Interviewer: What is the target, and where does the binder sit on it?

Designer: It is an archease domain-containing protein from Thermosipho. The binder, a nanobody, is modelled against a helical surface of acidic and hydrophobic residues, flanked by strands and loops. All structures and outcomes here are computed, not measured.

Interviewer: The target sequence is: MYREIDHTADIAFEIVNDTFLGLLEDILKIIHDTYKVENINCNIAKVQEYDIKENEDGVFDIVNDWIAAIELGYFPVKIEKDKKYKTTFCSYSKIEGETFKALTYHNLKIEKKANKLSIKVVFDI

The starting nanobody is: QLQLVESGGGLVQAGGSMRLSCAASRNIEQAIIGWHRQAPGKQRELVAKITSKSALYADSVKGRFTISRDNTKNTVYLQMNSLKVEDTAVYYCAAVLADDSNEYWGQGTQVTVSS

The predicted pose of the binder on its target:
């Protein structure tokens, strides 16, 4: 018996921002620009809080939570920091086009350059 | 390379409980692991997913199913309570490792819920 192993290709982005929250906001924008989402309904919404450190592990955890939530019918519409990081998700009816299977740890590193933060993110598609 | 072996499936009456196990052949502490199911004639769907910090559930199983992880045994569990006939499916575990871009799948275990 054989089982199909999902075909994966990698897609990578370099992100520069002033803050850790800004890095997450830009990653969220990548997701918004990549996924073609129909009929977002914020009357059916969830909020997820995260207890993370502001490091590579925190990015990995939050972004993969977003990807998993999308598979479960909830699209991330906003990331914010109150005492903790919070994502607001809204329901949706349909996604077309490319989607991400996961953010990998491959080359995942936050660097400080001239008072800015940078990160490279590699997604499995 | 990662091998995943599901176990714990079988026949159960509606309202009953069952625990599925997914044994991994290597350390899974930083892996993203999910349970999926496929009912006859339907597309495979994600049921629950666990990261290092959180667990997520499909609306259809929320409050009834719990995903958990025992890293000392390289095993992920799906505790299924208050089972419904609609939960009848082949259940698969899947994993993405932190240092590998491949997605790995188990063979599946049949869960049949009778009324």
């Amino acid at each position: 018996m054989y089982r199909e192993i999902d075909h994966t290709a990698d897609i990578a982005f370099e992100i520069v921002n002033d803050t850790f929250l800004g890095l997450l906001e830009d990653i969220l924008k990548i997701i918004h620009d990549t996924y073609k989402v129909e009929n977002i309904n914020c009357n059916i919404a969830k909020v997820q809080e995260y207890d993370i450190k502001e490091n590579e592990d925190g990015v990995f955890d939050i972004v993969n939570d977003w990807i998993a939530a999308i598979e479960l019918g909830y699209f991330p519409v906003k990331i914010e920091k109150d005492k903790k990081y919070k994502t607001t998700f809204c329901s949706y009816s349909k996604i077309e086009g490319e989607t991400f299977k996961a953010l990998t740890y491959h080359n995942l590193k936050i660097e400080k350059k001239a008072n800015k933060l940078s990160i490279k993110v590699v997604f499995d598609i | 390379q990662l091998q995943l072996v599901e176990s714990g499936g079988g026949l159960v009456q509606a309202g009953g409980s069952m625990r599925l196990s997914c044994a991994a052949s290597r350390n899974i502490e930083q892996a993203i692991i999910g349970w999926h199911r496929q009912a006859p004639g339907k597309q495979r769907e994600l049921v629950a997913k666990i990261t290092s910090k959180s667990a997520l559930y499909a609306d259809s199983v929320k409050g009834r199913f719990t995903i958990s992880r025992d890293n000392t045994k390289n095993t992920v569990y799906l505790q299924m309570n208050s089972l419904k006939v609609e939960d009848t499916a082949v259940y698969y575990c899947a994993a993405v490792l932190a240092d590998d871009s491949n997605e790995y799948w188990g063979q599946g275990t049949q869960v049949t819920v009778s009324s």

How do they meet?

Designer: Numbering runs sequentially along each chain, not by an antibody scheme. The binder's CDR2 lies along the target helix from D61 to E71, CDR1 meets target F60 and N64, and CDR3 reaches target A102 and Y105. Each step makes one replacement in the parent sequence, meaning the best design so far, and only an improvement is carried forward.

Interviewer: Binder I32, in CDR1, rests against target F60 and N64. Is the I32S variant predicted to bind more tightly or more loosely than the parent sequence?

Designer: More loosely, in the prediction, and it has no reliable placement on the target. Serine is small and polar, so it probably cannot supply isoleucine's packing.

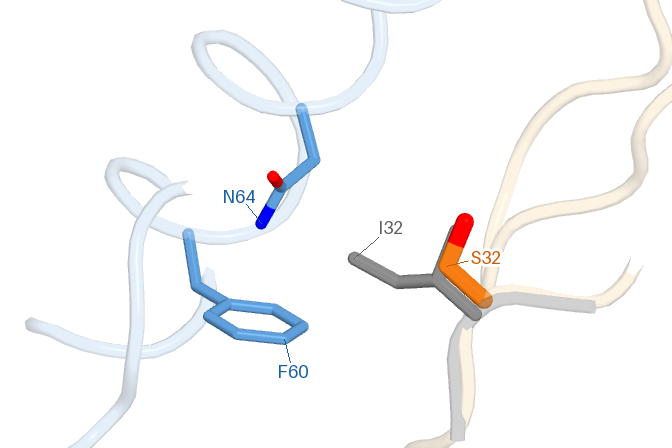
I32S is shown with the old side chain in gray, the new one in orange, and target F60 and N64 in blue. In every panel, a dashed line is a polar contact in that particular model; the text follows the consensus of the predictions, so the two can differ.

Interviewer: Binder K53, in CDR2, leans on target D61. Does K53R bind more tightly in the model?

Designer: No, it is predicted to bind about as tightly, so K53 stays. Arginine forms a salt bridge with D61, but exchanging one positive side chain for another apparently adds little.

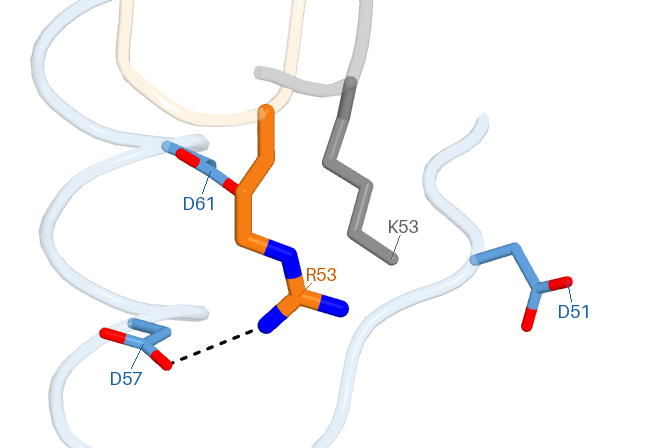
K53R is shown with target D51, D57 and D61.

Interviewer: Binder Q30, in CDR1, only grazes target F60 and Y105. I need a design at least as good as the parent sequence. Does Q30A clear that bar?

Designer: No, its predicted binding falls short, and its position on the target is uncertain. Glutamine's faint contacts do not explain the loss.

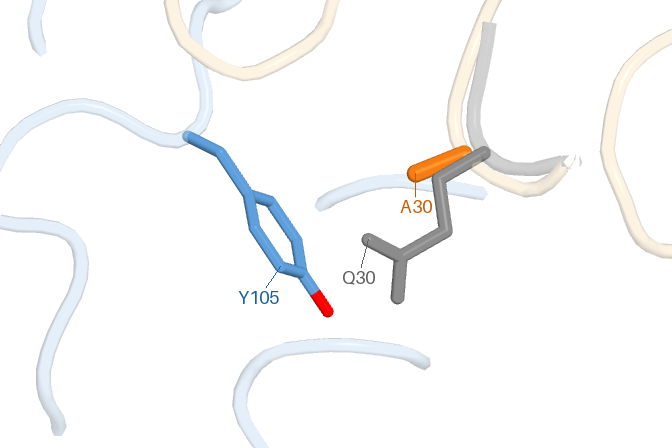
Q30A is shown with target Y105.

Interviewer: Q30L puts leucine at that same lightly touching position. Is it a help, a hindrance or neither?

Designer: A hindrance to predicted binding, again without a dependable pose. Since both a small and a larger nonpolar residue do worse, glutamine's polar amide may be what matters.

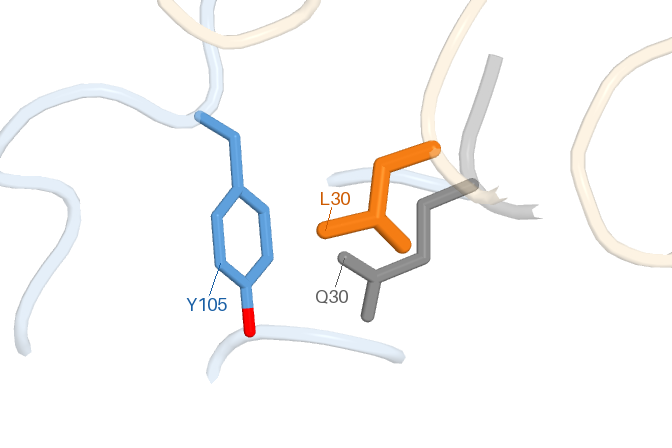
Q30L is shown with target Y105.

Interviewer: Binder L56, in CDR2, lies against target D65, A68 and A69. Would L56Y strengthen the modelled grip?

Designer: Yes, it greatly strengthens predicted binding, and Y56 enters the parent sequence. Tyrosine keeps those contacts, reaches target K46 and L72, and hydrogen-bonds to D65. Its ring and hydroxyl seem to suit a hydrophobic patch with an acidic edge.

The pose also shifts, so the gain may be spread across the interface. Binder T51 gains a hydrogen bond to target D65, and binder K53 gains packing against target Y50 and a salt bridge with D61. Meanwhile, binder I32 leaves target F60, and binder D59 loses its links to target K46 and Y74.

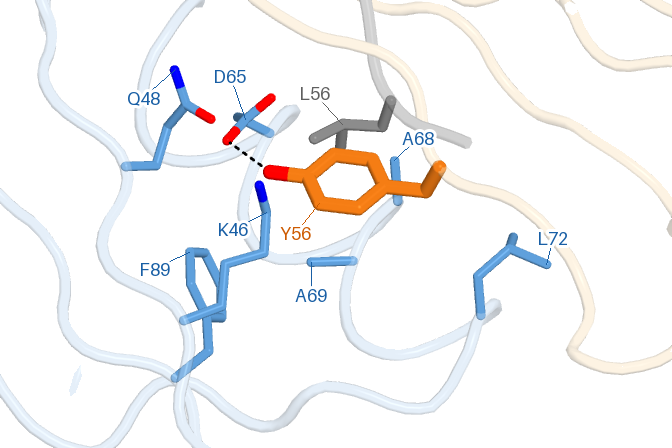
L56Y is shown with target K46, D65, A68, A69 and L72.

Interviewer: Binder K49, in CDR2, touches target A68 and E71, forming a salt bridge with the latter. True or false: K49Y strengthens predicted binding.

Designer: False; predicted binding gets much weaker, and no trustworthy pose emerges. Tyrosine removes the charge pair, and its ring probably fits poorly where the slender lysine lies.

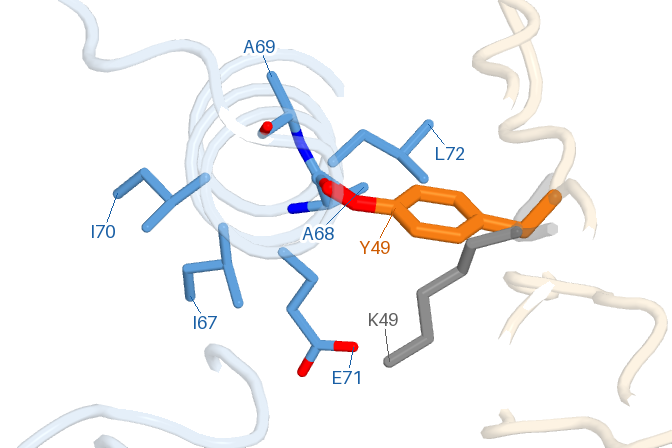
K49Y is shown with target residues I67 through L72.

Interviewer: Binder Y57, in CDR2, just brushes target L72. Is Y57V expected to bind more tightly or more loosely?

Designer: Neither; it is predicted to bind about as well, and Y57 stays. Valine brushes L72 too, suggesting that the ring contributes little here.

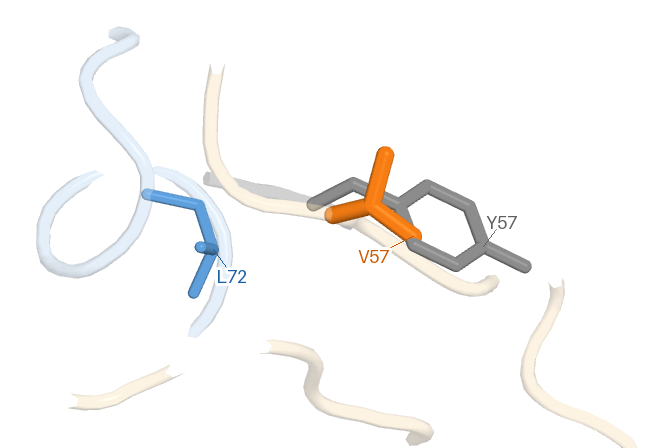
Y57V is shown with target L72.

Interviewer: Binder D99, in CDR3, has no lasting contact with the target. Does D99I bind more tightly in the model?

Designer: No, its computed binding is about the same, so it is not kept. Isoleucine also stays clear of the target, which probably explains why so different a side chain changes so little.

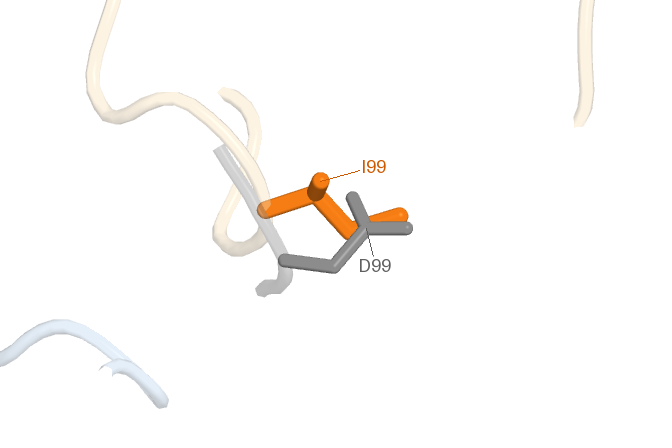
D99I is shown with no target residue close enough to draw.

Interviewer: Binder E103, in CDR3, forms a salt bridge with target K101 in the parent sequence. Does E103W at least match that design?

Designer: No, its predicted binding falls far short, with no settled placement. Losing the charge pair, adding a bulky ring, or both could be responsible.

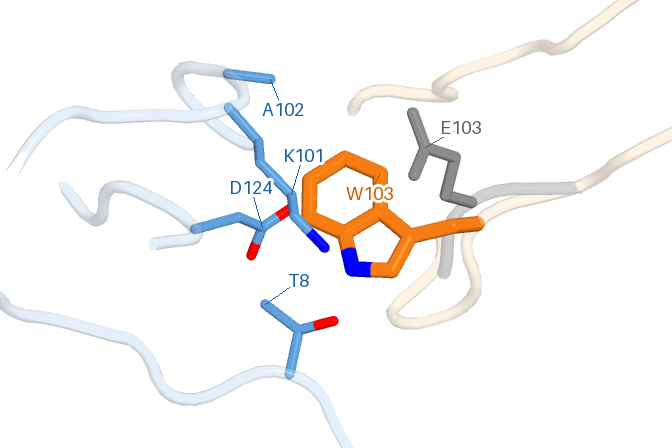
E103W is laid onto the parent sequence's pose, with target T8, K101, A102 and D124.

Interviewer: Binder I32 now rests against target N64. What is your verdict on I32A: help, hindrance or neither?

Designer: A large hindrance in the prediction, and the pose becomes uncertain. Alanine is nonpolar yet loses as serine does, which suggests that this position needs isoleucine's bulk.

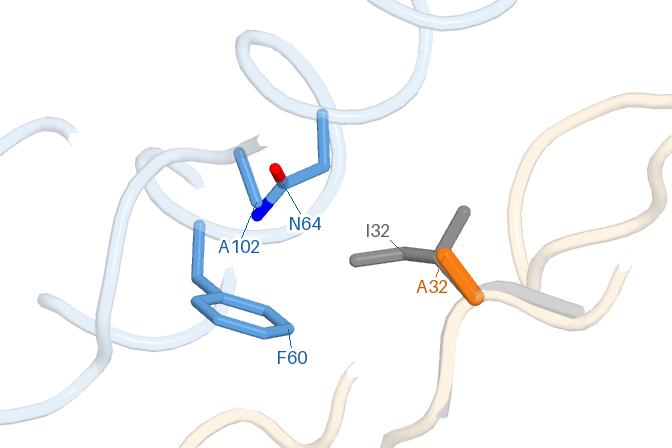
I32A is laid onto the parent sequence's pose, with target F60, N64 and A102.

Interviewer: Binder S101, in CDR3, skims target T104 and D124. Would S101N strengthen the modelled grip?

Designer: No, predicted binding stays roughly where it is, and S101 remains. The longer asparagine settles against T104, but that contact appears to be worth little.

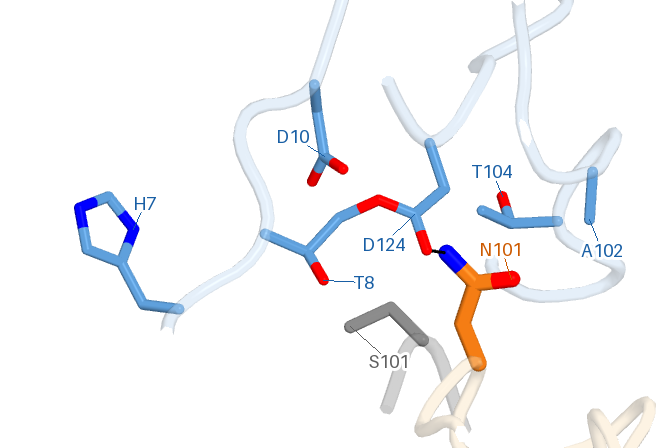
S101N is shown with nearby target residues, including A102, T104 and D124.

Interviewer: The next step returns to binder I32, against target N64. True or false: I32H strengthens predicted binding.

Designer: False; computed binding gets much weaker. Histidine still touches N64, so contact alone does not explain the result. Taken with serine and alanine, it suggests a need for a branched hydrophobic shape that a flat, polar ring cannot supply.

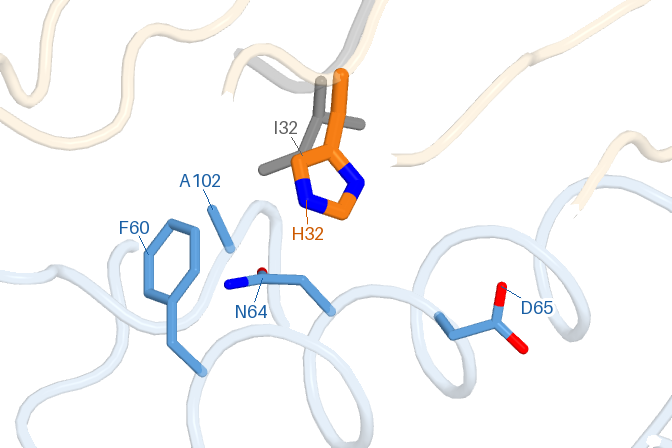
I32H is shown with target F60, N64, D65 and A102.

Interviewer: Binder A98, in CDR3, touches target F60 and shares a backbone-to-backbone hydrogen bond with target Y105. Is A98K predicted to bind more tightly or more loosely?

Designer: More tightly, by the prediction, so K98 joins the parent sequence. Lysine lies against F60 and Y105 and forms a salt bridge with target D57, though the backbone bond is no longer seen. Its hydrocarbon stem probably suits the aromatic rings while carrying a positive charge out to the acid.

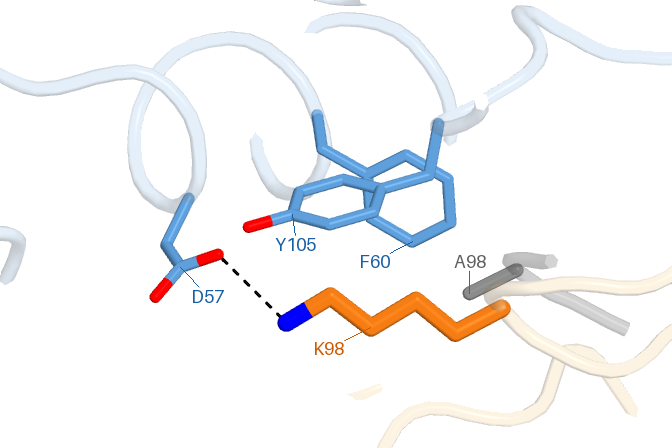
A98K is shown with target D57, F60 and Y105.

Interviewer: Binder K49 still touches target A68 and pairs with E71. Does K49R bind more tightly in the model?

Designer: No, it is predicted to bind far less tightly. Arginine keeps both the packing and the salt bridge, so the contacts do not explain the drop. Its broader tip may fit less well than lysine's.

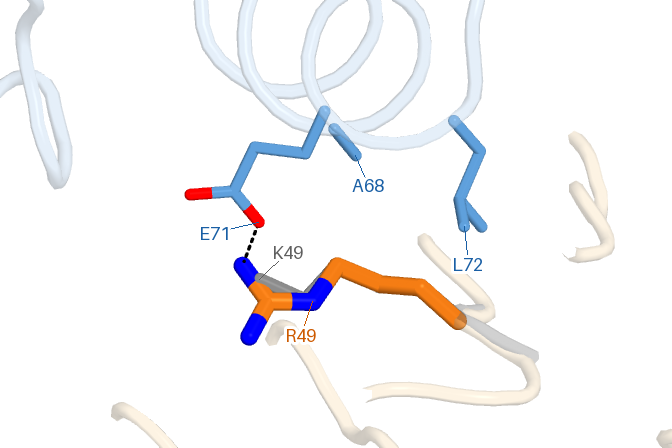
K49R is shown with target A68, E71 and L72.

Interviewer: Binder S54, in CDR2, now sits against target Q48 and hydrogen-bonds to it. Is S54T at least as good as the parent sequence?

Designer: No, it falls well short in predicted binding. Threonine still touches Q48 but loses the hydrogen bond, perhaps because its extra methyl group turns the hydroxyl away.

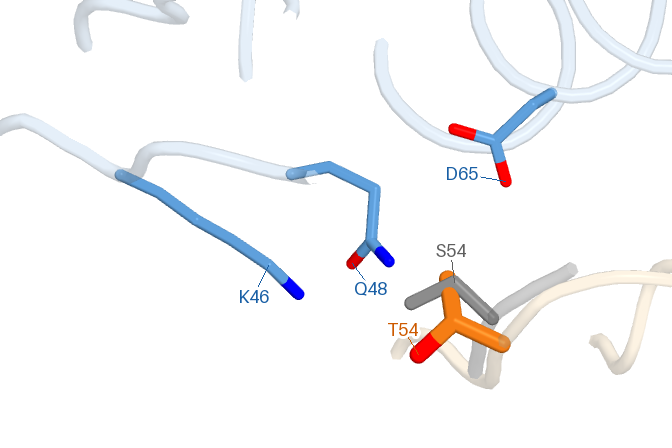
S54T is shown with target K46, Q48 and D65.

Interviewer: Binder T51, in CDR2, touches target D65 and hydrogen-bonds to it. Does T51Y help, hinder or do neither?

Designer: It greatly hinders predicted binding and leaves no convincing pose. Tyrosine also has a hydroxyl, but at the end of a large ring that probably cannot fit so close to the helix.

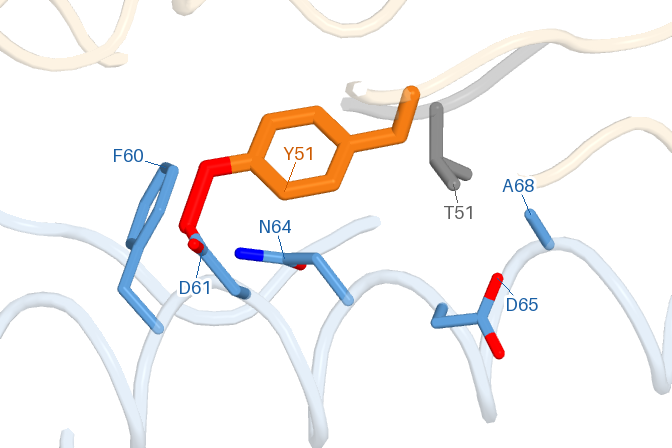
T51Y is shown with target F60, D61, N64, D65 and A68.

Interviewer: Consider binder K49 again, beside target A68 and paired with E71. Would K49F strengthen the modelled grip?

Designer: No, it sharply weakens the predicted grip, and the binder has no clear placement. Like tyrosine, phenylalanine cannot form the salt bridge. Since arginine also loses, the position seems to need lysine's shape as well as its charge.

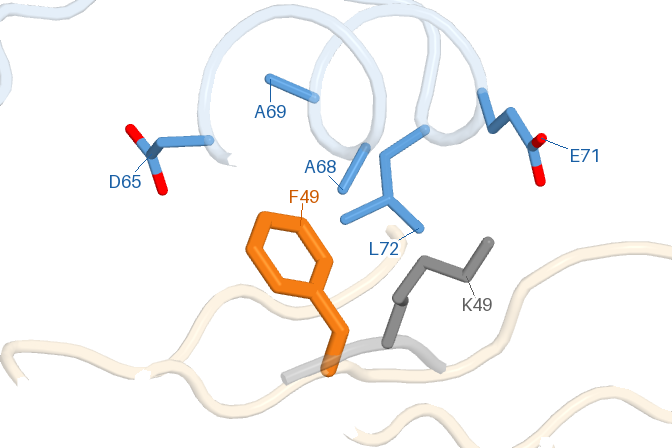
K49F is shown with target D65, A68, A69, E71 and L72.

Interviewer: Binder V96, in CDR3, touches target A102 in the starting design but has no persistent contact in the parent sequence. True or false: V96R strengthens predicted binding.

Designer: True, predicted binding improves greatly, and the replacement is kept. Arginine lies against A102 and forms a salt bridge with target D124, probably spanning a gap that valine cannot. Other gains may contribute: binder Q30 hydrogen-bonds to target D57 and touches D61, and binder K49 adds packing against target E71.

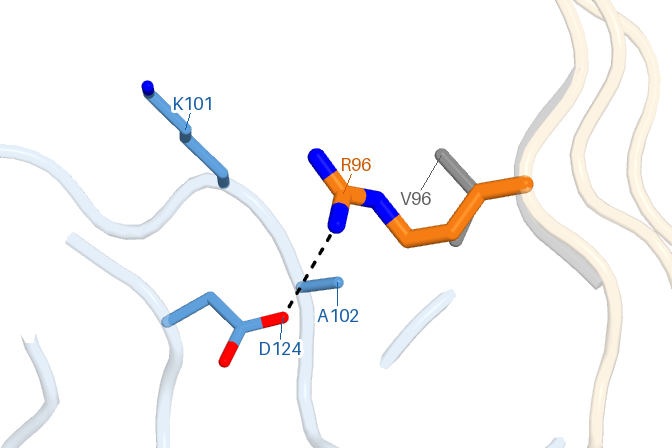
V96R is shown with target K101, A102 and D124.

Interviewer: Which design ranks best overall?

Designer: The one carrying L56Y, A98K and V96R. It is predicted to bind far better than the starting design, and its interface is modelled with confidence.

Its sequence is: QLQLVESGGGLVQAGGSMRLSCAASRNIEQAIIGWHRQAPGKQRELVAKITSKSAYYADSVKGRFTISRDNTKNTVYLQMNSLKVEDTAVYYCAARLKDDSNEYWGQGTQVTVSS

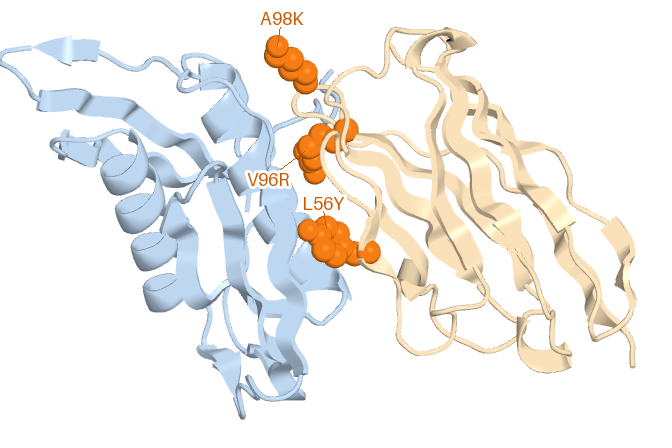
The whole final complex is shown with the target in pale blue, the binder in pale orange, and the L56Y, A98K and V96R side chains as orange spheres.

Interviewer: What does this target want from a binder?

Designer: The predictions favor long, positive side chains that reach its acids. Binder K49 pairs with target E71, K53 with target D61, R96 with target D124, and K98 with target D57. Charge alone is not enough, since arginine serves about as well as lysine at binder position 53 but far worse at 49.

They also favor tyrosine at binder position 56, covering target A68, A69 and L72 while bonding to D65, and a branched hydrophobic residue at binder position 32, against target N64. Around these, they favor keeping the binder's polar side chains: the small hydroxyls of T51 and S54 for target D65 and Q48, and the amide of Q30, which in the final model bonds to target D57 and D61.

On the binder, the predictions argue against shrinking I32 or making it polar, making Q30 nonpolar, adding even a methyl group to S54, or putting aromatic rings at 49, 51 or 103. The replacements at 57, 99 and 101 make little difference. A position with little contact can still repay attention, though, when a longer side chain can reach an opposite charge on the target, as arginine does from position 96.